Scientist: The target is a 2'-5' RNA ligase family protein from Hyphomicrobiales, with this sequence: MFGITLRTRSAAKPFWDLVDKASAFESQPSIRALGYWPHITLARYPAIETSRLAAAGEALVGEPAFSLTFERMEAFATEPLVLWLEPSRDQRLIEAHARLHARVDPALCDPHYLPEHWRPHLTIAMAVPASQREAALDFARRPFTPFTFTFDVAECVSWPPVSILQTRSLT

The starting design is a 71-residue minibinder: MPRTYTPEEFMEAYAILFDLIPPDAMKGLDYDEQSAEADRIKRDARRALPDIDPEAVDAAVDIVLAFQQGY

Computed backbone of the complex, before any changes:
């Protein structure tokens, strides 16, 4: 699996505090087990040539860093249940995402990441079992102190395991 | 509860199961059907990986299924 991501360089303490609290609803801390820093995925490709992946990532060249605020936790109603944070709407991020997807055949992309379907998200927990579903949903409804991160690193990655294929700084 | 497996056992199971589980395994299923299908996939995965801790196998299945659903 291949992806193009935006990552923060911050220590991201408020994010990790939420991940650690949410892990109470999982048999294993899923986010820490995957070993990738807090990120937003812009594109996911089951199979792509790495030179083409890198060329798609060029859509982010010259973009300034994105400051995104997180104030609401959501759930994807799936088995397992996924908890995630919704970022503040950012029109420049939406336009950069659309330019990225104009560079690659949409048939190669996981449809969830195409412009018409994409819900930007910062994942808190990926592996909430059915037995913990109600408790996790109650947790997701609790207010938390909003926080803001600057997403200043664009990366091309492969997994599993997570391997950084290319890194670009945004300014 | 304490885990009965190591991070290395989890990662081994995860890398194998990421390739073995069909990417559309949960497609078109409602929430209750997804729960029953996840249980079946876990039973099949434990049979396919008899030398890996079954709790590591189950944990790896959960993360594979979450990824396939677009997260």
């Amino acid at each position: 699996m291949f992806g193009i991501t935006l990552r923060t360089r911050s220590a991201a303490k408020p994010f990790w505090d939420l991940v650690d609290k949410a892990s109470a609803f999982e048999s294993q801390p899923s986010i820490r087990a995957l070993g990738y820093w807090p990120h937003i995925t812009l594109a996911r490709y089951p199979a792509i040539e790495t030179s083409r992946l890198a060329a798609a990532g060029e859509a982010l060249v010259g973009e300034p860093a994105f400051s995104l605020t997180f104030e609401r936790m959501e759930a994807f109603a799936t088995e397992p249940l996924v908890l995630w944070l919704e970022p503040s709407r950012d029109q420049r991020l939406i336009e950069a995402h659309a330019r990225l997807h104009a560079r690659v055949d949409p048939a190669l992309c996981d449809p969830h990441y195409l412009p018409e379907h994409w819900r930007p998200h910062l994942t808190i927990a990926m592996a909430v079992p059915a037995s913990q579903r109600e408790a996790a949903l109650d947790f997701a409804r609790r207010p938390f102190t909003p926080f803001t991160f600057t997403f200043d690193v664009a990366e091309c990655v492969s997994w599993p395991p997570v391997s950084i294929l290319q890194t670009r700084s945004l300014t | 509860m304490p885990r009965t497996y190591t991070p290395e056992e989890f990662m081994e199971a995860y890398a194998i199961l990421f390739d073995l589980i069909p990417p559309d395994a949960m497609k078109g299923l409602d929430y209750d059907e997804q729960s029953a299908e996840a249980d079946r996939i876990k039973r099949d995965a434990r049979r396919a990986l008899p030398d890996i801790d079954p709790e590591a196998v189950d944990a790896a299945v959960d993360i594979v299924l979450a990824f396939q659903q677009g997260y």

Where does it sit?

Colleague: Across a site that includes the target's helical Ala33 and Leu34, strand residues Arg44 and Trp159, and loops bearing Gln28, Glu79, Met126 and Pro160. All structures and effects on binding here are computed, not measured.

Scientist: What happens if the binder has lysine in place of Arg3, asparagine in place of Tyr5, valine in place of Ala66 and glutamate in place of Gln68?

Colleague: That variant comes out far behind the start in the prediction. Originally, loop residues Arg3 and Tyr5 rest against target Gln28, while in helix 3 Ala66 meets target Met126 and Gln68 grazes target His112. The variant cannot be placed reliably, so its contacts offer no explanation.

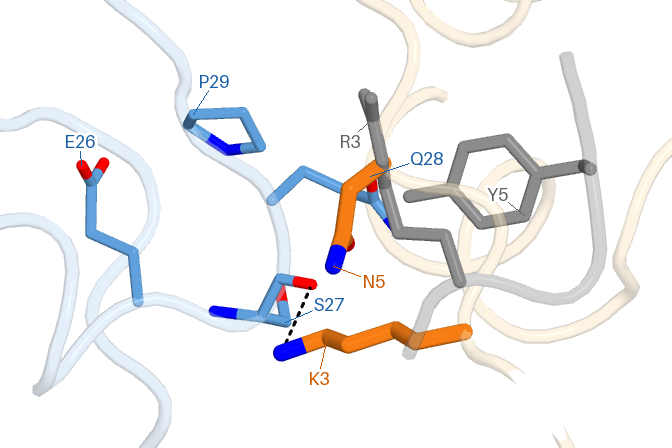
Lysine in place of Arg3 and asparagine in place of Tyr5 near target Gln28, with old side chains gray, new ones orange and target residues blue. These views use one predicted model apiece and draw its polar contacts as dashes; a bond that most other predictions lack is treated as absent in the text.

Scientist: And leucine in place of Ala15, with glutamate in place of Ala66?

Colleague: The calculation strongly disfavors it. Ala15, in helix 1, only brushes target Pro160, and no dependable pose emerges after the substitutions. Both variants that enlarge Ala66 fare badly, suggesting limited room beside target Met126, though neither isolates that change.

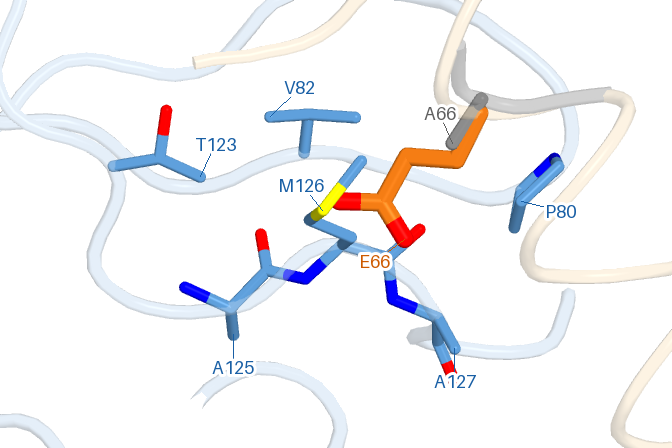
Glutamate in place of Ala66, overlaid on the earlier pose near target Val82 and Met126.

Scientist: What about tryptophan in place of Phe10 and tyrosine in place of Gln34?

Colleague: The pair is predicted to destabilize the complex greatly. Phe10 in helix 1 lies against target Gln28 and Ala33, and Gln34 in helix 2 hydrogen-bonds to the backbone of target Glu79. Either larger ring might fit poorly, but the new arrangement is too uncertain to tell.

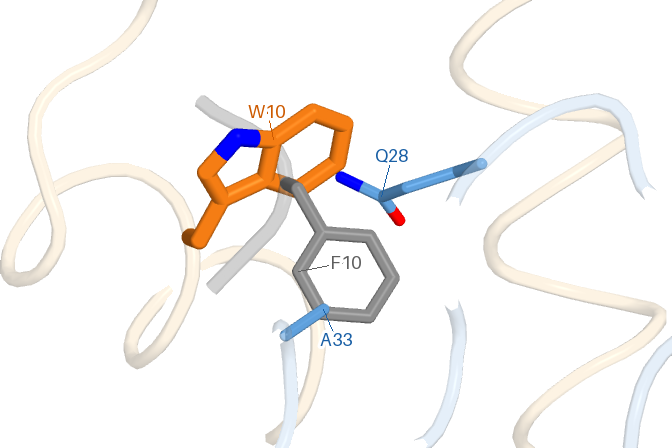
Tryptophan in place of Phe10, overlaid on the earlier pose beside target Gln28 and Ala33.

Scientist: Histidine in place of Phe10, with methionine in place of Phe67?

Colleague: This comes out behind the start in the prediction. His10 keeps target Ala33 but loses Gln28. In helix 3, Met67 retains target Leu34 and a backbone hydrogen bond to Arg44, but gives up the ring's packing against target Met126 and Trp159. Reduced nonpolar coverage may be the cost.

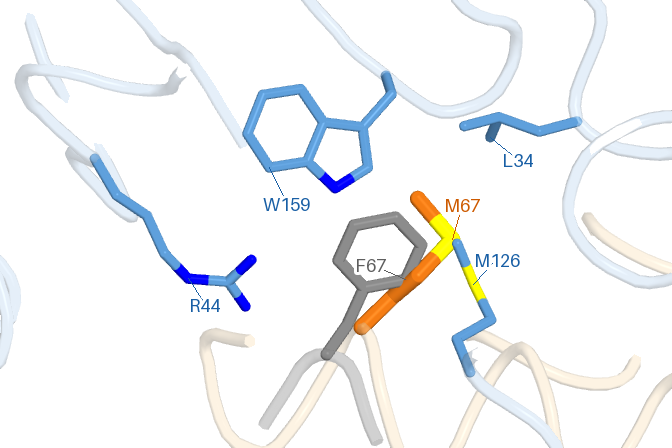
Methionine in place of Phe67 among target Leu34, Arg44, Met126 and Trp159.

Scientist: How about leucine in place of Met26 and asparagine in place of Gln69?

Colleague: The prediction is about level, so the start remains the running best. Loop residue Leu26 leans more fully on target Glu79. The shorter Asn69, in helix 3, keeps target Thr78 but loses a hydrogen bond to the Glu79 backbone. These changes may offset each other.

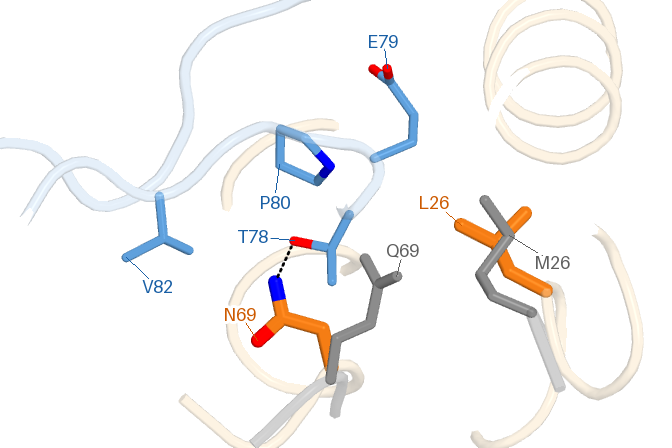
Asparagine in place of Gln69 and leucine in place of Met26 near target Thr78 and Glu79.

Scientist: Suppose it has glutamate in place of Ala15, isoleucine in place of Ser35 and glutamate in place of Phe67?

Colleague: That is favored by the calculation and becomes the running best. Glu15 reaches target Pro160 and Pro161. Ile35, in helix 2, trades serine's hydrogen bond with target Arg133 for packing against Glu79 and Ala130. Glu67 loses target Leu34, keeps Arg44 and Met126, and hydrogen-bonds to Trp159, whose ring NH suits a carboxylate. No single substitution can take the credit.

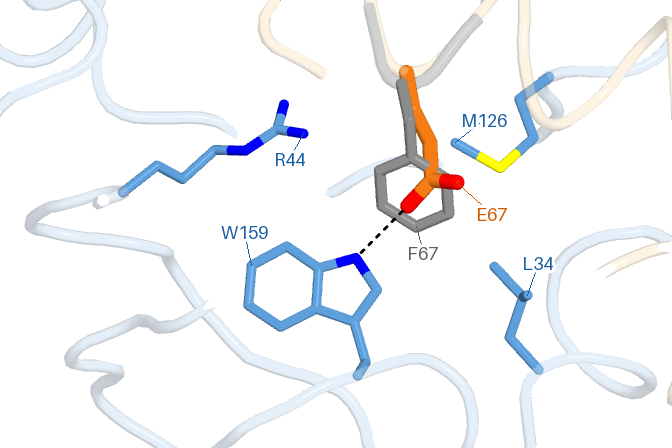
Glutamate in place of Phe67 beside target Arg44, Met126 and Trp159.

Scientist: From there, what about arginine in place of Glu15, tyrosine in place of Gln34 and glutamate in place of Ile63?

Colleague: It falls far behind in the prediction, with no trustworthy pose. Ile63 in helix 3 sits against target Ser30, Leu34 and Met126, a largely nonpolar patch where burying a charge could be costly. However, Glu15's proline contacts and Gln34's hydrogen bond are also at stake.

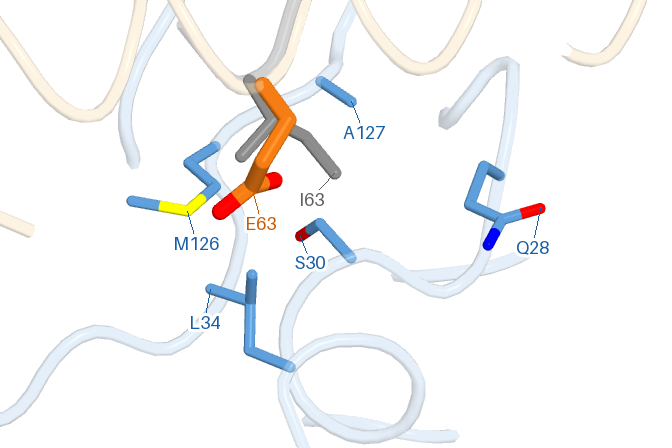
Glutamate in place of Ile63, overlaid on the earlier pose near target Ser30, Leu34 and Met126.

Scientist: And phenylalanine in place of both Tyr14 and Ile63?

Colleague: The calculation disfavors that. Phe14 in helix 1 keeps tyrosine's contacts with target Leu34 and Pro160. Phe63 adds target Gln28 and Ala127, but binder Tyr5 and Asp62 lose their respective packing on those residues. The larger ring may simply displace its neighbors.

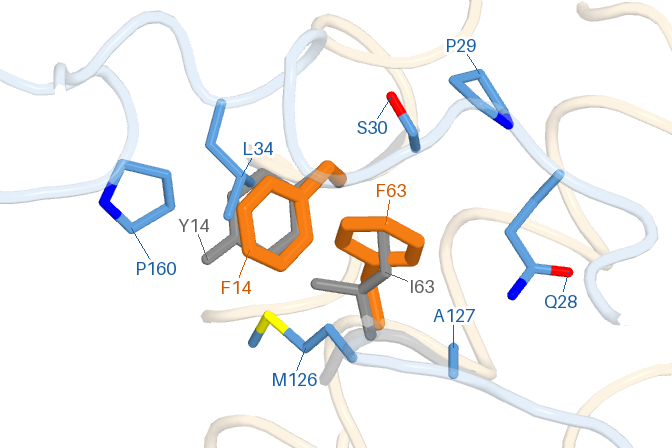
Phenylalanine in place of Ile63 and Tyr14, with target Gln28, Leu34, Met126 and Pro160.

Scientist: What of glutamate in place of Tyr5 and arginine in place of Ala59?

Colleague: Together they are predicted to destabilize the complex. Both positions still touch target Gln28, but Tyr5's hydrogen bond to it disappears. The long Arg59 in helix 3 finds no new partner, so perhaps nothing repays that loss.

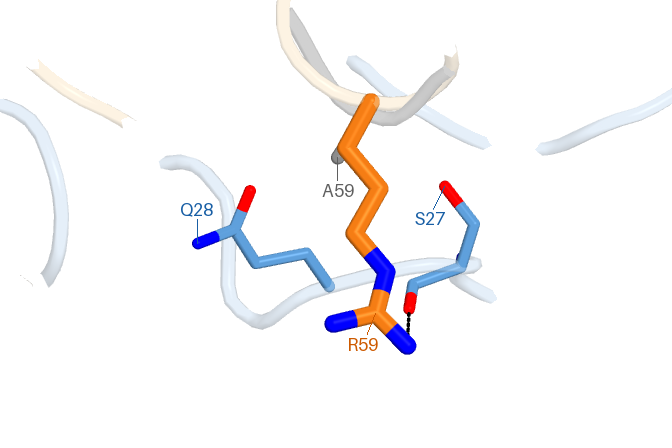
Arginine in place of Ala59 beside target Ser27 and Gln28.

Scientist: Isoleucine in place of Met11, with phenylalanine in place of Tyr14?

Colleague: This trails the running best in the prediction. Position 11 in helix 1 still only skims the target, Phe14 keeps the same partners, and binder Ile63 loses target Leu34. Both Phe14 variants fall behind despite gaining a salt bridge from binder Glu67 to target Arg44. The tyrosine hydroxyl may matter, though the contacts do not show why.

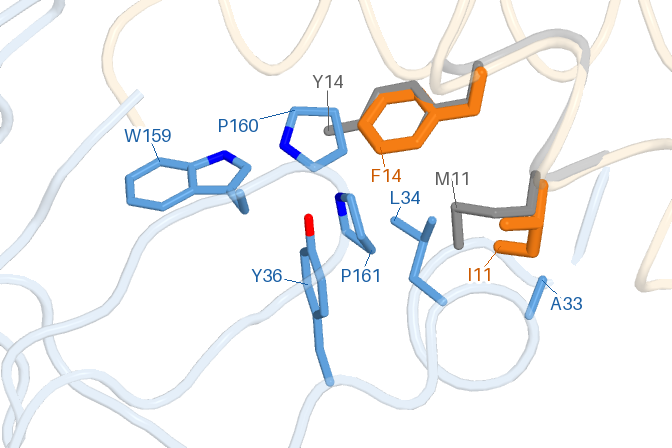
Phenylalanine in place of Tyr14 and isoleucine in place of Met11 near target Ala33, Leu34 and Pro160.

Scientist: What happens with valine in place of Ile35 and alanine in place of Ile63?

Colleague: The variant is heavily disfavored by the calculation. Val35 holds target Glu79 but no longer reaches Ala130. Ala63 loses target Ser30 and Leu34 and scarcely meets Met126. Shortening these side chains probably leaves nonpolar surface poorly covered.

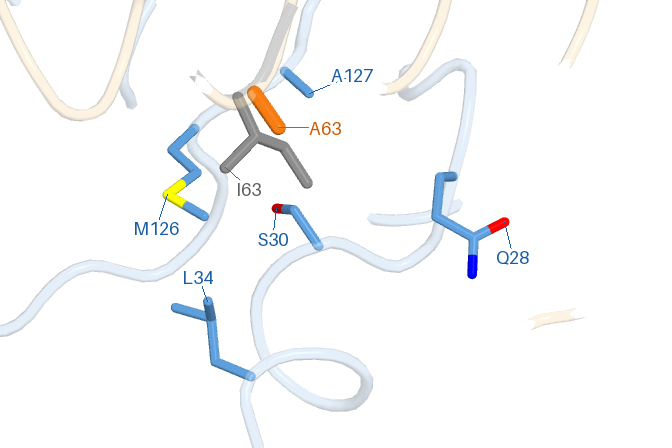
Alanine in place of Ile63 facing target Ser30, Leu34 and Met126.

Scientist: And proline in place of Ala25, with isoleucine in place of Glu67?

Colleague: Predicted stability is essentially unchanged, and neither is carried forward. Loop position 25 has no lasting target contact either way. Ile67 keeps target Met126 and the backbone bond to Arg44 but cannot hydrogen-bond to Trp159. That bond seems dispensable, although binder Tyr71 regains contacts that might compensate.

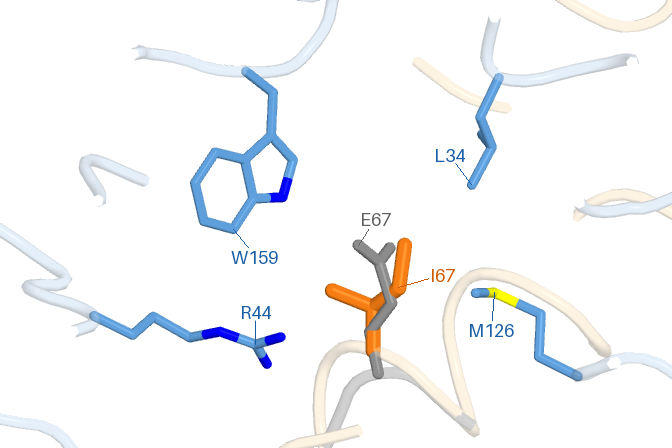
Isoleucine in place of Glu67 near target Arg44, Met126 and Trp159.

Scientist: What about tyrosine in place of Phe18, methionine in place of Gln69 and alanine in place of Gly70?

Colleague: They come out behind in the prediction. Tyr18 in helix 1 keeps target Pro160 but loses Met1, while binder Met69 adds target Glu79. Ala70, in the terminal loop, exchanges a backbone hydrogen bond to target Tyr113 for packing against Phe76 and Val82. Binder Tyr5 also leaves target Gln28, suggesting a wider shift.

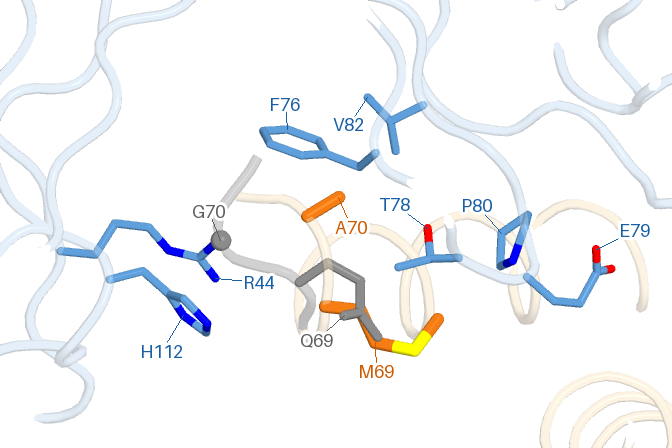
Alanine in place of Gly70 and methionine in place of Gln69 near target Phe76, Thr78, Glu79 and Val82.

Scientist: Asparagine in place of Pro7, with tyrosine in place of Asp62?

Colleague: These are predicted to stabilize the complex, and both are kept. Where proline had no steady partner, Asn7 in helix 1 hydrogen-bonds to the backbone of target Ala33. In helix 3, Asp62 bonded to target Ser27 but sat near the similarly negative Glu79. Tyr62 instead hydrogen-bonds to that glutamate, keeps target Ala127 and adds Pro80 and Pro129. Relieved repulsion and broader packing plausibly help, though Asn7's share is unknown.

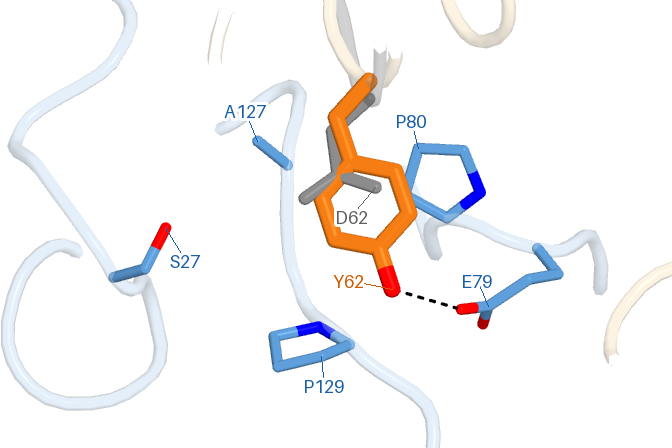
Tyrosine in place of Asp62 among target Glu79, Pro80, Ala127 and Pro129.

Scientist: How about leucine in place of Met11, glutamine in place of Met26, asparagine in place of Gln69 and isoleucine in place of Tyr71?

Colleague: The set comes out ahead in the prediction and becomes the running best. Both methionines made only glancing contact, whereas Leu11 settles against target Leu34 and Gln26 hydrogen-bonds to the backbone of target Glu79. Asn69 keeps target Thr78 but drops a backbone bond to His112. Terminal Ile71 retains target Phe76, exchanges His121 for Val82 and Met126, and bonds through its backbone to Arg44 and Tyr113. Its smaller side chain may seat the terminus better, but the gain belongs to the group.

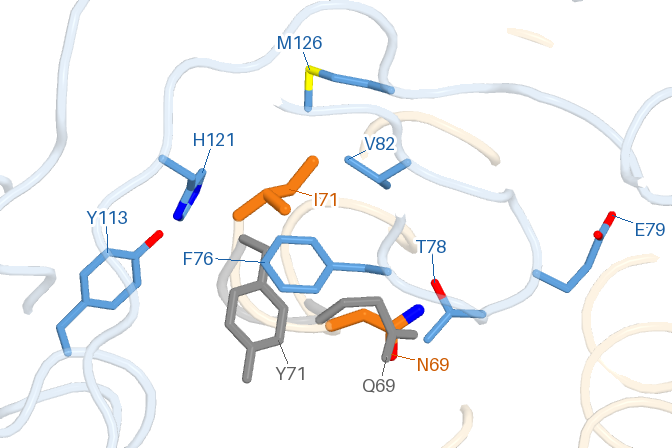
Isoleucine in place of Tyr71 and asparagine in place of Gln69 near target Phe76, Thr78, Val82 and Tyr113.

Scientist: And tyrosine in place of Phe10, aspartate in place of Tyr62, threonine in place of Ile63 and tyrosine in place of Ile71?

Colleague: The calculation disfavors this by a wide margin. Tyr10 loses target Leu34, Asp62 again puts negative charge beside target Glu79, and Thr63 hardly reaches target Leu34 and Met126. Tyr71 forfeits target Met126 and the backbone bonds to Arg44 and Tyr113. These losses probably add up.

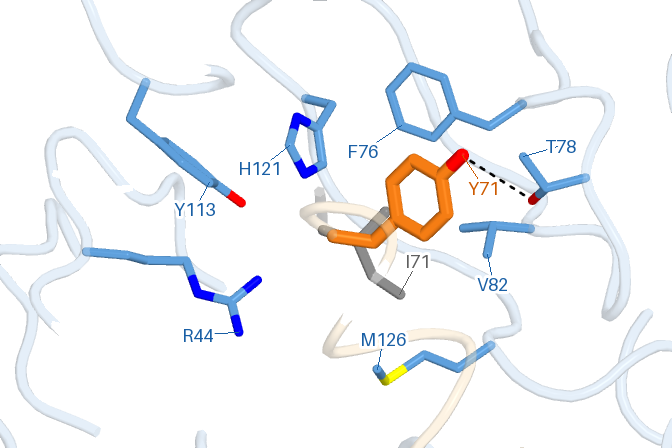
Tyrosine in place of Ile71 among target Arg44, Phe76, Val82 and Tyr113.

Scientist: Which design is best overall?

Colleague: The one carrying Asn7, Leu11, Glu15, Gln26, Ile35, Tyr62, Glu67, Asn69 and Ile71. It comes out far ahead of the start in the prediction, with a confidently modelled interface: MPRTYTNEEFLEAYEILFDLIPPDAQKGLDYDEQIAEADRIKRDARRALPDIDPEAVDAAVYIVLAEQNGI

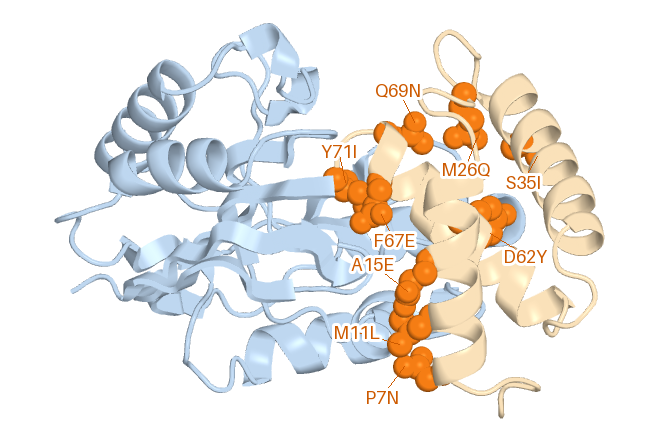
The whole final complex, with the target pale blue, the binder pale orange and side chains that differ from the start as orange spheres.

Scientist: So what does this target want from a binder?

Colleague: The substitutions came in groups, so each preference is an inference. The predictions favor nonpolar coverage of target Leu34 and Met126, supplied by binder Phe10, Leu11, Tyr14, Ile63 and a small Ala66. Around target Glu79, they favor neutral hydrogen-bond donors at binder positions 26, 34 and 62, with isoleucine packing at 35. Binder Tyr5 holds target Gln28, binder Glu15 and Phe18 cover target Pro160, and an aliphatic residue at 71 goes with backbone bonds to target Arg44 and Tyr113. Binder position 67 accepts glutamate or isoleucine.

On the binder, the predictions argue against negative charge at 62, enlarging Ala66, tyrosine at 34, replacing Phe10 or Tyr14, and making position 63 smaller, polar or aromatic.